The target is a peptidyl-prolyl cis-trans isomerase from Vibrio, or possibly one domain of it, and the binder is a nanobody (VHH).

Target sequence: MKVHYHGELLDGTVFDSSVERGEPISFGLNQVIKGWQEGVQLMVVGEKTRFYIPSNLGYGKNGTGPIPPSAVLIFDVELLAIE

Starting nanobody sequence: QVQLVESGGGLVQAGGSLRLSCAASGITLSYYLPGWYRQAPGKERELVAGIKSILGLLYYADSVKGRFTISRDNAKNTVYLQMNSLKPEDTAVYYCAARSYTRRNLSYWGQGTQVTVSS

The target site combines hydrophobic residues (Phe15, Ile25, Phe27, Val32, Ile33, Trp36, Tyr59, Phe75), a charged stretch (Asp16, Glu20, Arg21, Glu23) and a loop running from Thr64 to Ile67. Numbering is sequential along each chain and follows no antibody scheme. All structures and outcomes are computational predictions, and none comes from an assay. Each mutant is made from, and compared with, the best design so far, called the parent sequence.

Tyr31Phe/Ile54Thr alters CDR1 and CDR2. Tyr31 lies against target Gly65 and Pro66, hydrogen-bonding to the Gly65 backbone. Ile54 rests on target Phe15, Asp16, Thr64, Pro66 and Ile67, and its backbone hydrogen-bonds to Asp16 and Tyr59. The mutant is predicted to engage the target less strongly than the parent sequence and is dropped. No reliable pose emerges, so either the lost tyrosine hydroxyl or the smaller, more polar threonine could be responsible.

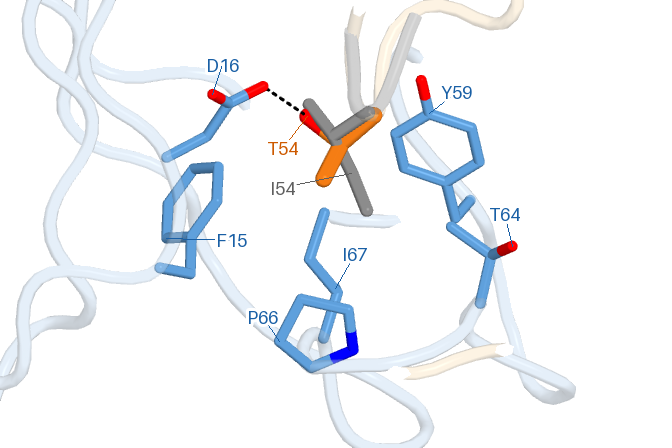
Ile54Thr, with the old side chain in gray, the new one in orange and target Phe15, Asp16, Tyr59, Thr64, Pro66 and Ile67 in blue. Throughout, dashed lines are the polar contacts of just the one model drawn; a bond that most other predictions lack is treated as absent in the text.

Arg99Lys, in CDR3, replaces an arginine that forms a salt bridge with target Glu23 but also sits near the like charge of target Arg21. Bearing this replacement, the binder has about the same predicted strength, and the parent sequence stands. Lys99 makes no persistent contact, which suggests that the salt bridge gives little net benefit.

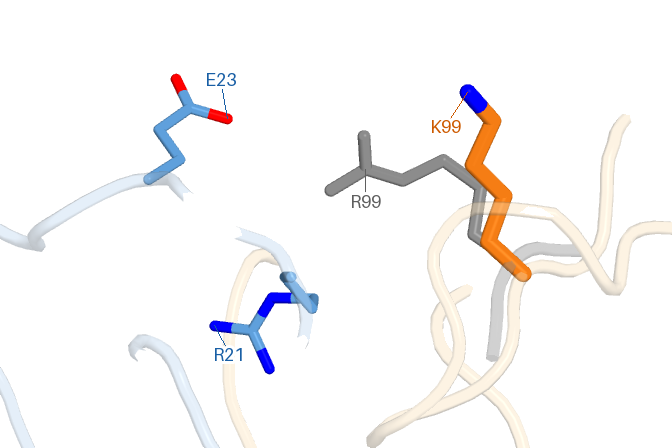
Arg99Lys with target Arg21 and Glu23.

Leu33Pro changes a CDR1 residue that leans on target Arg21. Its modelled effect is to reduce binding, and it is not kept. The complex cannot be placed with confidence. Proline restricts the backbone and lacks an amide hydrogen, so it may distort the loop as well as remove the leucine contact.

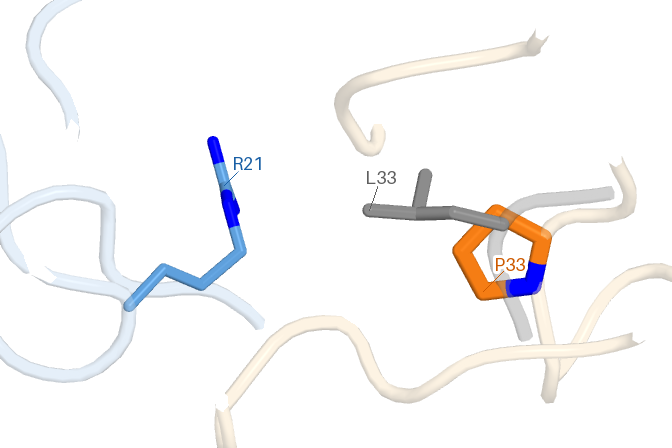
Leu33Pro with target Arg21.

Leu55Phe enlarges a CDR2 side chain that touches target Val32, Ile33 and Trp36. Relative to the parent sequence, it strengthens the predicted association and is carried forward. Phe55 keeps those contacts and also reaches target Ile25 and Phe75. The aromatic ring probably fills a hydrophobic pocket that leucine only partly occupies.

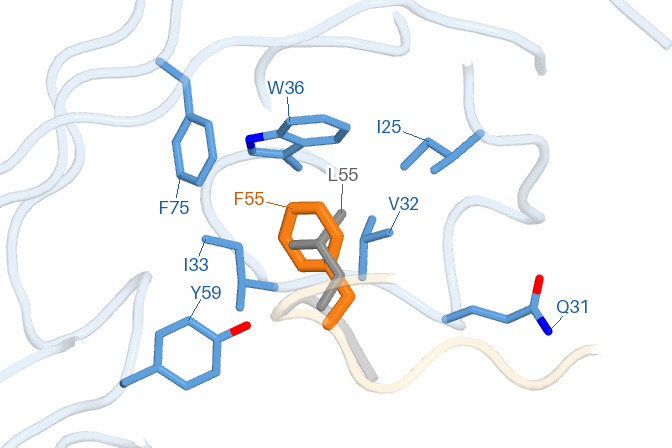
Leu55Phe with target Ile25, Gln31, Val32, Ile33, Trp36, Tyr59 and Phe75.

Ser30Asp adds a charge in CDR1, where the serine only grazes target Gly65 and Pro66. The mutant is expected to engage the target about as strongly as the parent sequence, which is retained. Asp30 meets Gly65 and hydrogen-bonds to its backbone, but the cost of stripping water from a carboxylate may cancel that gain.

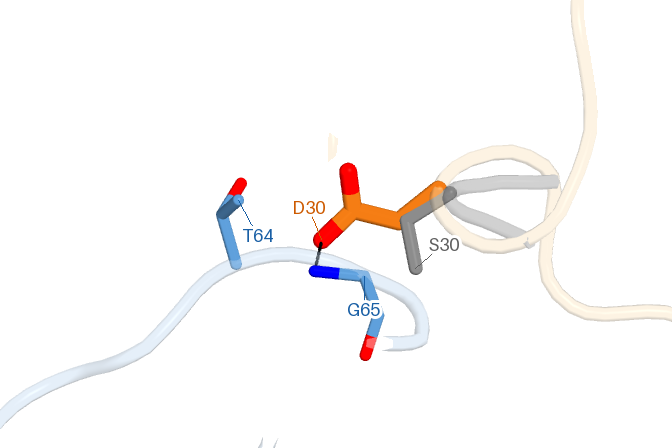
Ser30Asp with target Thr64 and Gly65.

Arg99Glu/Ser107Asp makes CDR3 more acidic. Arg99 pairs with target Glu23 while lying close to Arg21, and Ser107 has no lasting contact. With these replacements the binder is predicted to bind more strongly, and both enter the parent sequence. Neither new residue touches the target consistently, but their neighbours shift: binder Arg103 settles against target Arg21, while binder Arg104 leaves Arg21 to contact Val14 and form a salt bridge with Glu20. Reduced repulsion from Arg21, or a rearranged loop, could explain the gain, which cannot be assigned to either replacement alone.

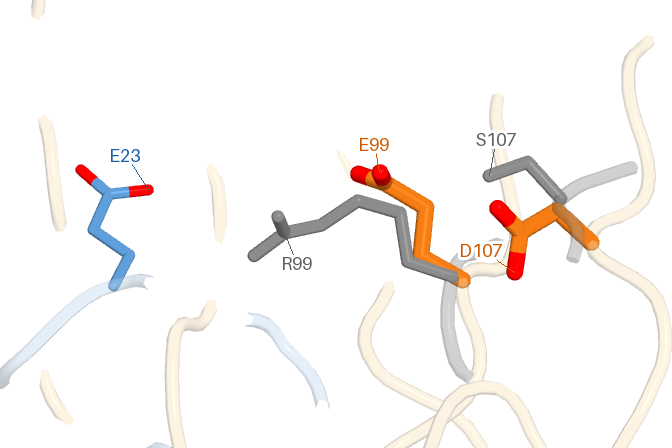
Arg99Glu/Ser107Asp with target Glu23.

Phe55Leu returns leucine to the CDR2 position that contacts target Ile25, Val32, Ile33, Trp36 and Phe75. The computed effect is to reduce binding, so Phe55 stays. Leucine no longer reaches Ile25 or Phe75, supporting the inference that the larger ring fills the pocket better.

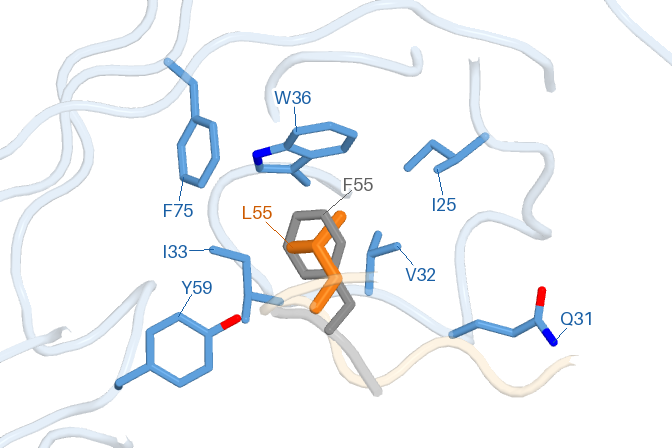
Phe55Leu with target Ile25, Gln31, Val32, Ile33, Trp36, Tyr59 and Phe75.

Ile54Leu/Arg104Tyr spans CDR2 and CDR3. Ile54 nestles among target Phe15, Asp16, Tyr59, Thr64, Pro66 and Ile67, while Arg104 touches Val14 and pairs with Glu20. Relative to the parent sequence, the mutant greatly weakens the predicted association and is discarded. No dependable pose is obtained. Leucine branches differently and may fit poorly, and tyrosine cannot form the salt bridge, but these effects are not separable.

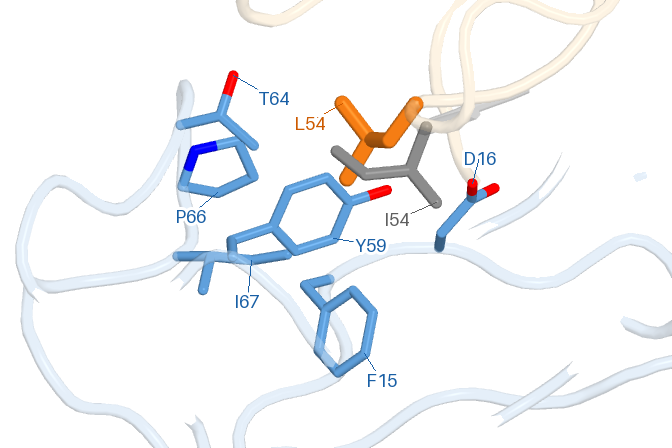
Ile54Leu with target Phe15, Asp16, Tyr59, Thr64, Pro66 and Ile67.

Ser30Gly/Arg103Ser shortens side chains in CDR1 and CDR3. Ser30 brushes target Gly65 and Pro66, whereas Arg103 lies along target Glu20 and Arg21 and hydrogen-bonds to the Arg21 backbone. This mutant is predicted to engage the target far less strongly and is set aside. Its pose is uncertain. Serine is probably too short to stand in for the arginine, though a more flexible CDR1 could also contribute.

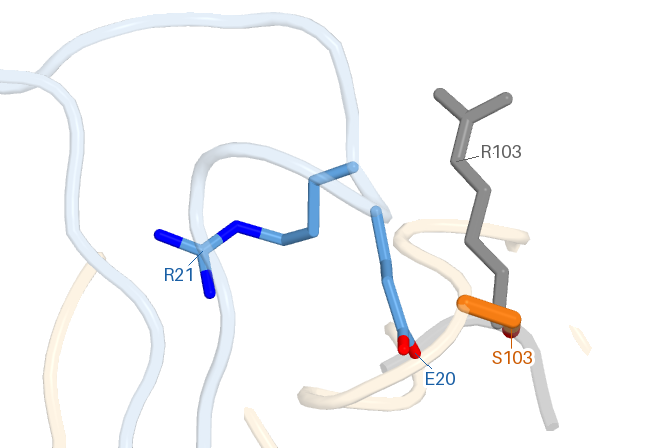
Arg103Ser, with the mutant laid onto the earlier design's pose, beside target Glu20 and Arg21.

Ser53Thr/Arg103Gly removes the same arginine from target Glu20 and Arg21 and adds a methyl group in CDR2, where Ser53 lightly touches target Tyr5, Asp16, Arg21 and Ile25. Carrying both, the binder is expected to bind less strongly, and the parent sequence is unchanged. Gly103 has no stable contact, and Thr53 presses on target Ile25 while binder Leu57 loses touch with it. Both the missing arginine and crowding in CDR2 are plausible causes.

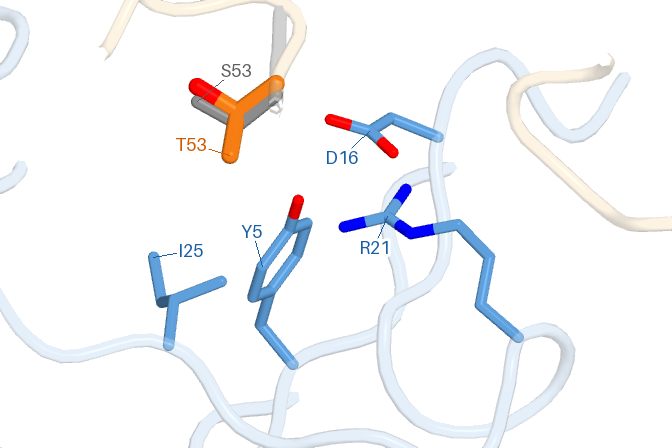
Ser53Thr with target Tyr5, Asp16, Arg21 and Ile25.

Leu57Asp/Arg104Val affects a CDR2 leucine resting on target Ile25, Phe27 and Gln31, and the CDR3 arginine that meets Val14 and Glu20. Together the replacements sharply reduce modelled binding and are rejected. No convincing pose results. Aspartate would put a charge against a largely nonpolar surface, and valine cannot pair with Glu20, so either may be at fault.

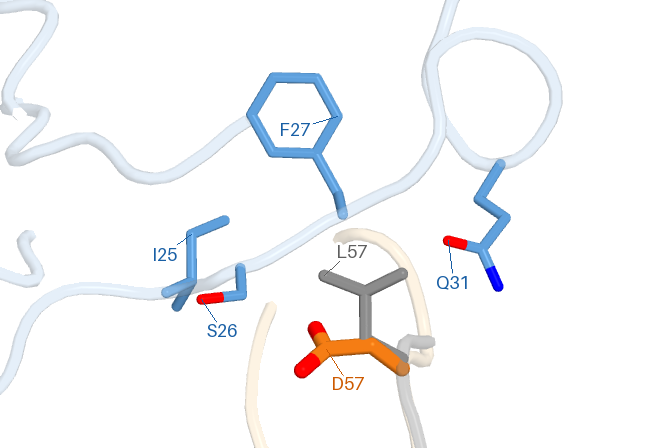
Leu57Asp with target Ile25, Ser26, Phe27 and Gln31.

Lys52Arg exchanges basic residues in CDR2. In the current parent sequence, Lys52 hydrogen-bonds through its backbone to target Arg21, but no longer has the salt bridge to Glu23 seen in the starting design. The replacement strengthens the predicted association and is adopted. Arg52 keeps the hydrogen bond and restores the salt bridge, probably because its longer side chain and broad guanidinium group reach the carboxylate more readily.

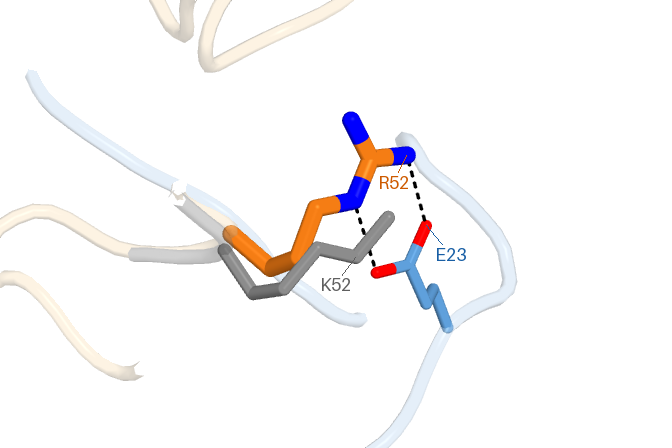
Lys52Arg with target Glu23.

Ser53Phe places an aromatic ring where serine skims target Tyr5, Asp16, Arg21 and Ile25. The mutant is computed to engage the target much less strongly than the parent sequence and is not retained. It has no well-defined pose. The light contacts of serine may reflect a narrow gap that cannot hold a ring.

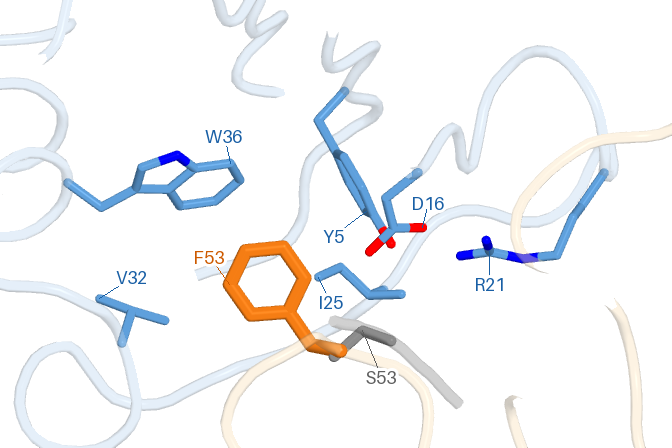
Ser53Phe with target Tyr5, Asp16, Arg21, Ile25, Val32 and Trp36.

Ser30Tyr/Phe55Leu enlarges the residue beside target Gly65 and Pro66 and shrinks the one in the pocket around target Trp36. With this pair the binder is predicted to bind far less strongly, and neither replacement is kept. Tyr30 contacts target Thr64 and Gly65 and hydrogen-bonds to the Gly65 backbone, while Leu55 again misses Ile25 and Phe75. Binder Ile54 also trades target Tyr59 for Phe15. The underfilled pocket probably contributes, since Phe55Leu alone lowers predicted binding, but the share due to Tyr30 is unresolved.

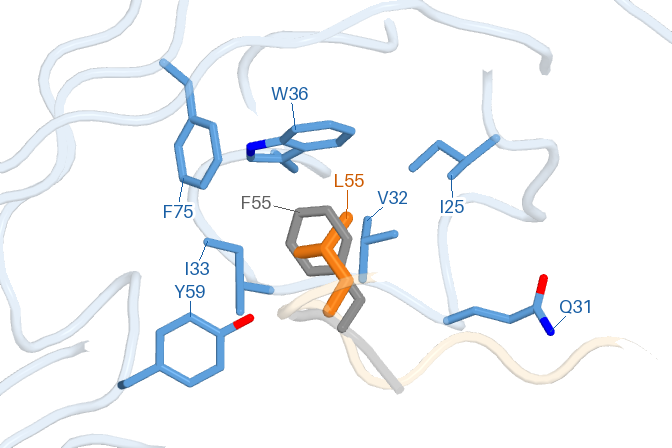
Phe55Leu with target Ile25, Gln31, Val32, Ile33, Trp36, Tyr59 and Phe75.

Ser30Lys/Ser53Asn replaces both lightly contacting serines, one near target Gly65 and Pro66 and the other near Tyr5, Asp16, Arg21 and Ile25. The effect is a large reduction in expected binding, so the parent sequence stands. The new side chains still make only glancing contact, while binder Leu33 loses target Arg21 and binder Leu57 loses Ile25. Asparagine may displace nearby residues, as threonine seems to, although Lys30 could share the responsibility.

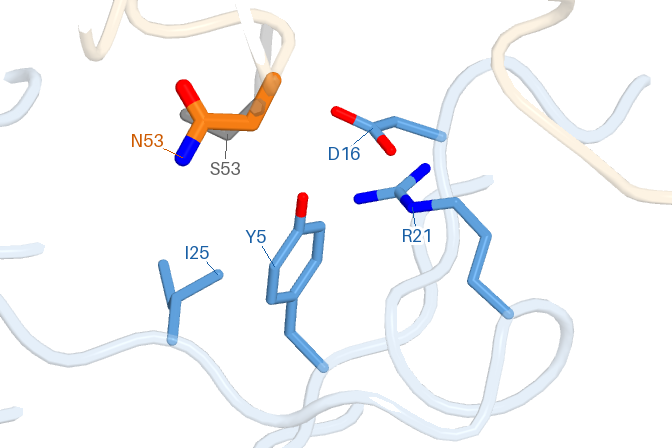
Ser53Asn with target Tyr5, Asp16, Arg21 and Ile25.

Arg52Leu/Arg103Pro removes the arginine paired with target Glu23 and the one lying along target Glu20 and Arg21. Relative to the parent sequence, this greatly weakens the predicted association, and the mutant is dropped. Leu52 keeps the backbone hydrogen bond to Arg21 but forms no salt bridge, and Pro103 touches only Glu20. Binder Leu33 also loses Arg21, Tyr101 loses its backbone hydrogen bond with Ser17, and Thr102 loses Asp16. The missing charge pair and a proline-distorted CDR3 may both matter.

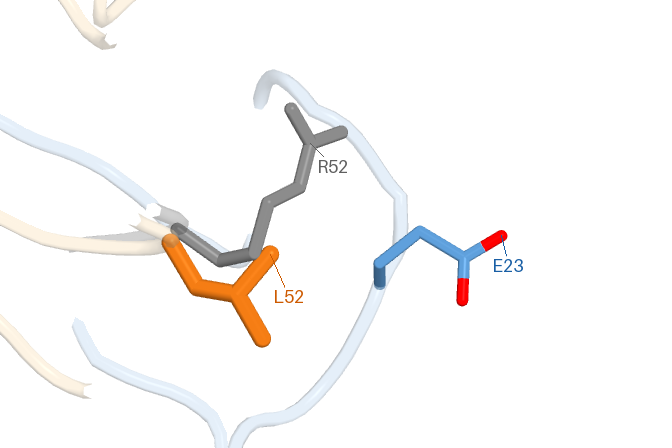
Arg52Leu with target Glu23.

The best design overall carries Lys52Arg/Leu55Phe/Arg99Glu/Ser107Asp. Its interface is modelled with confidence, and it is predicted to bind far more strongly than the starting nanobody.

Final nanobody sequence: QVQLVESGGGLVQAGGSLRLSCAASGITLSYYLPGWYRQAPGKERELVAGIRSIFGLLYYADSVKGRFTISRDNAKNTVYLQMNSLKPEDTAVYYCAAESYTRRNLDYWGQGTQVTVSS

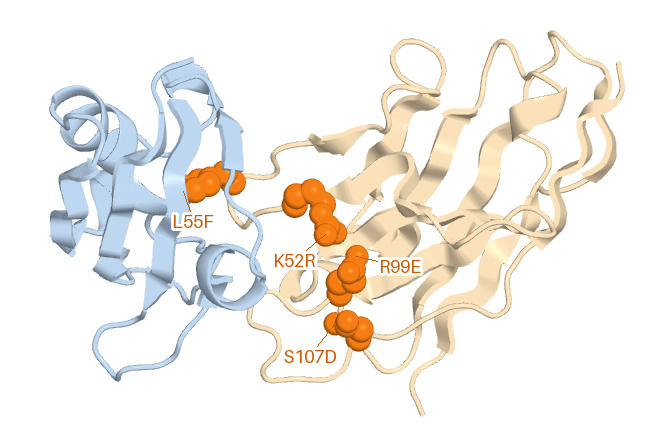
The final complex, with the target in pale blue, the binder in pale orange and side chains that differ from the start as orange spheres.

The predictions favor a binder anchored through CDR2. The clearest preferences, each isolated by a single replacement, are phenylalanine over leucine at binder position 55, in the pocket formed by target Ile25, Val32, Ile33, Trp36 and Phe75, and arginine over lysine at position 52, opposite target Glu23. Between them, position 53 appears to need a small side chain such as serine. Ile54 and Leu57 supply flanking hydrophobic contacts and seem best retained, although they are changed only in combination.

In CDR3, the predictions favor acidic Glu99 and Asp107 as a pair, with Arg103 and Arg104 kept against target Glu20, Arg21 and Val14, again on evidence from combined replacements. Tyr101 and Thr102 contact the region around target Asp16 but are untested. In CDR1, Tyr31 covers target Gly65 and Pro66 and Leu33 meets Arg21, while an added hydrogen bond from position 30 brings no evident gain. The changes to avoid, on these predictions, are bulk at position 53, a return to leucine at 55, proline at 33 and, less certainly, polar residues at 54 or 57 and loss of the interface arginines.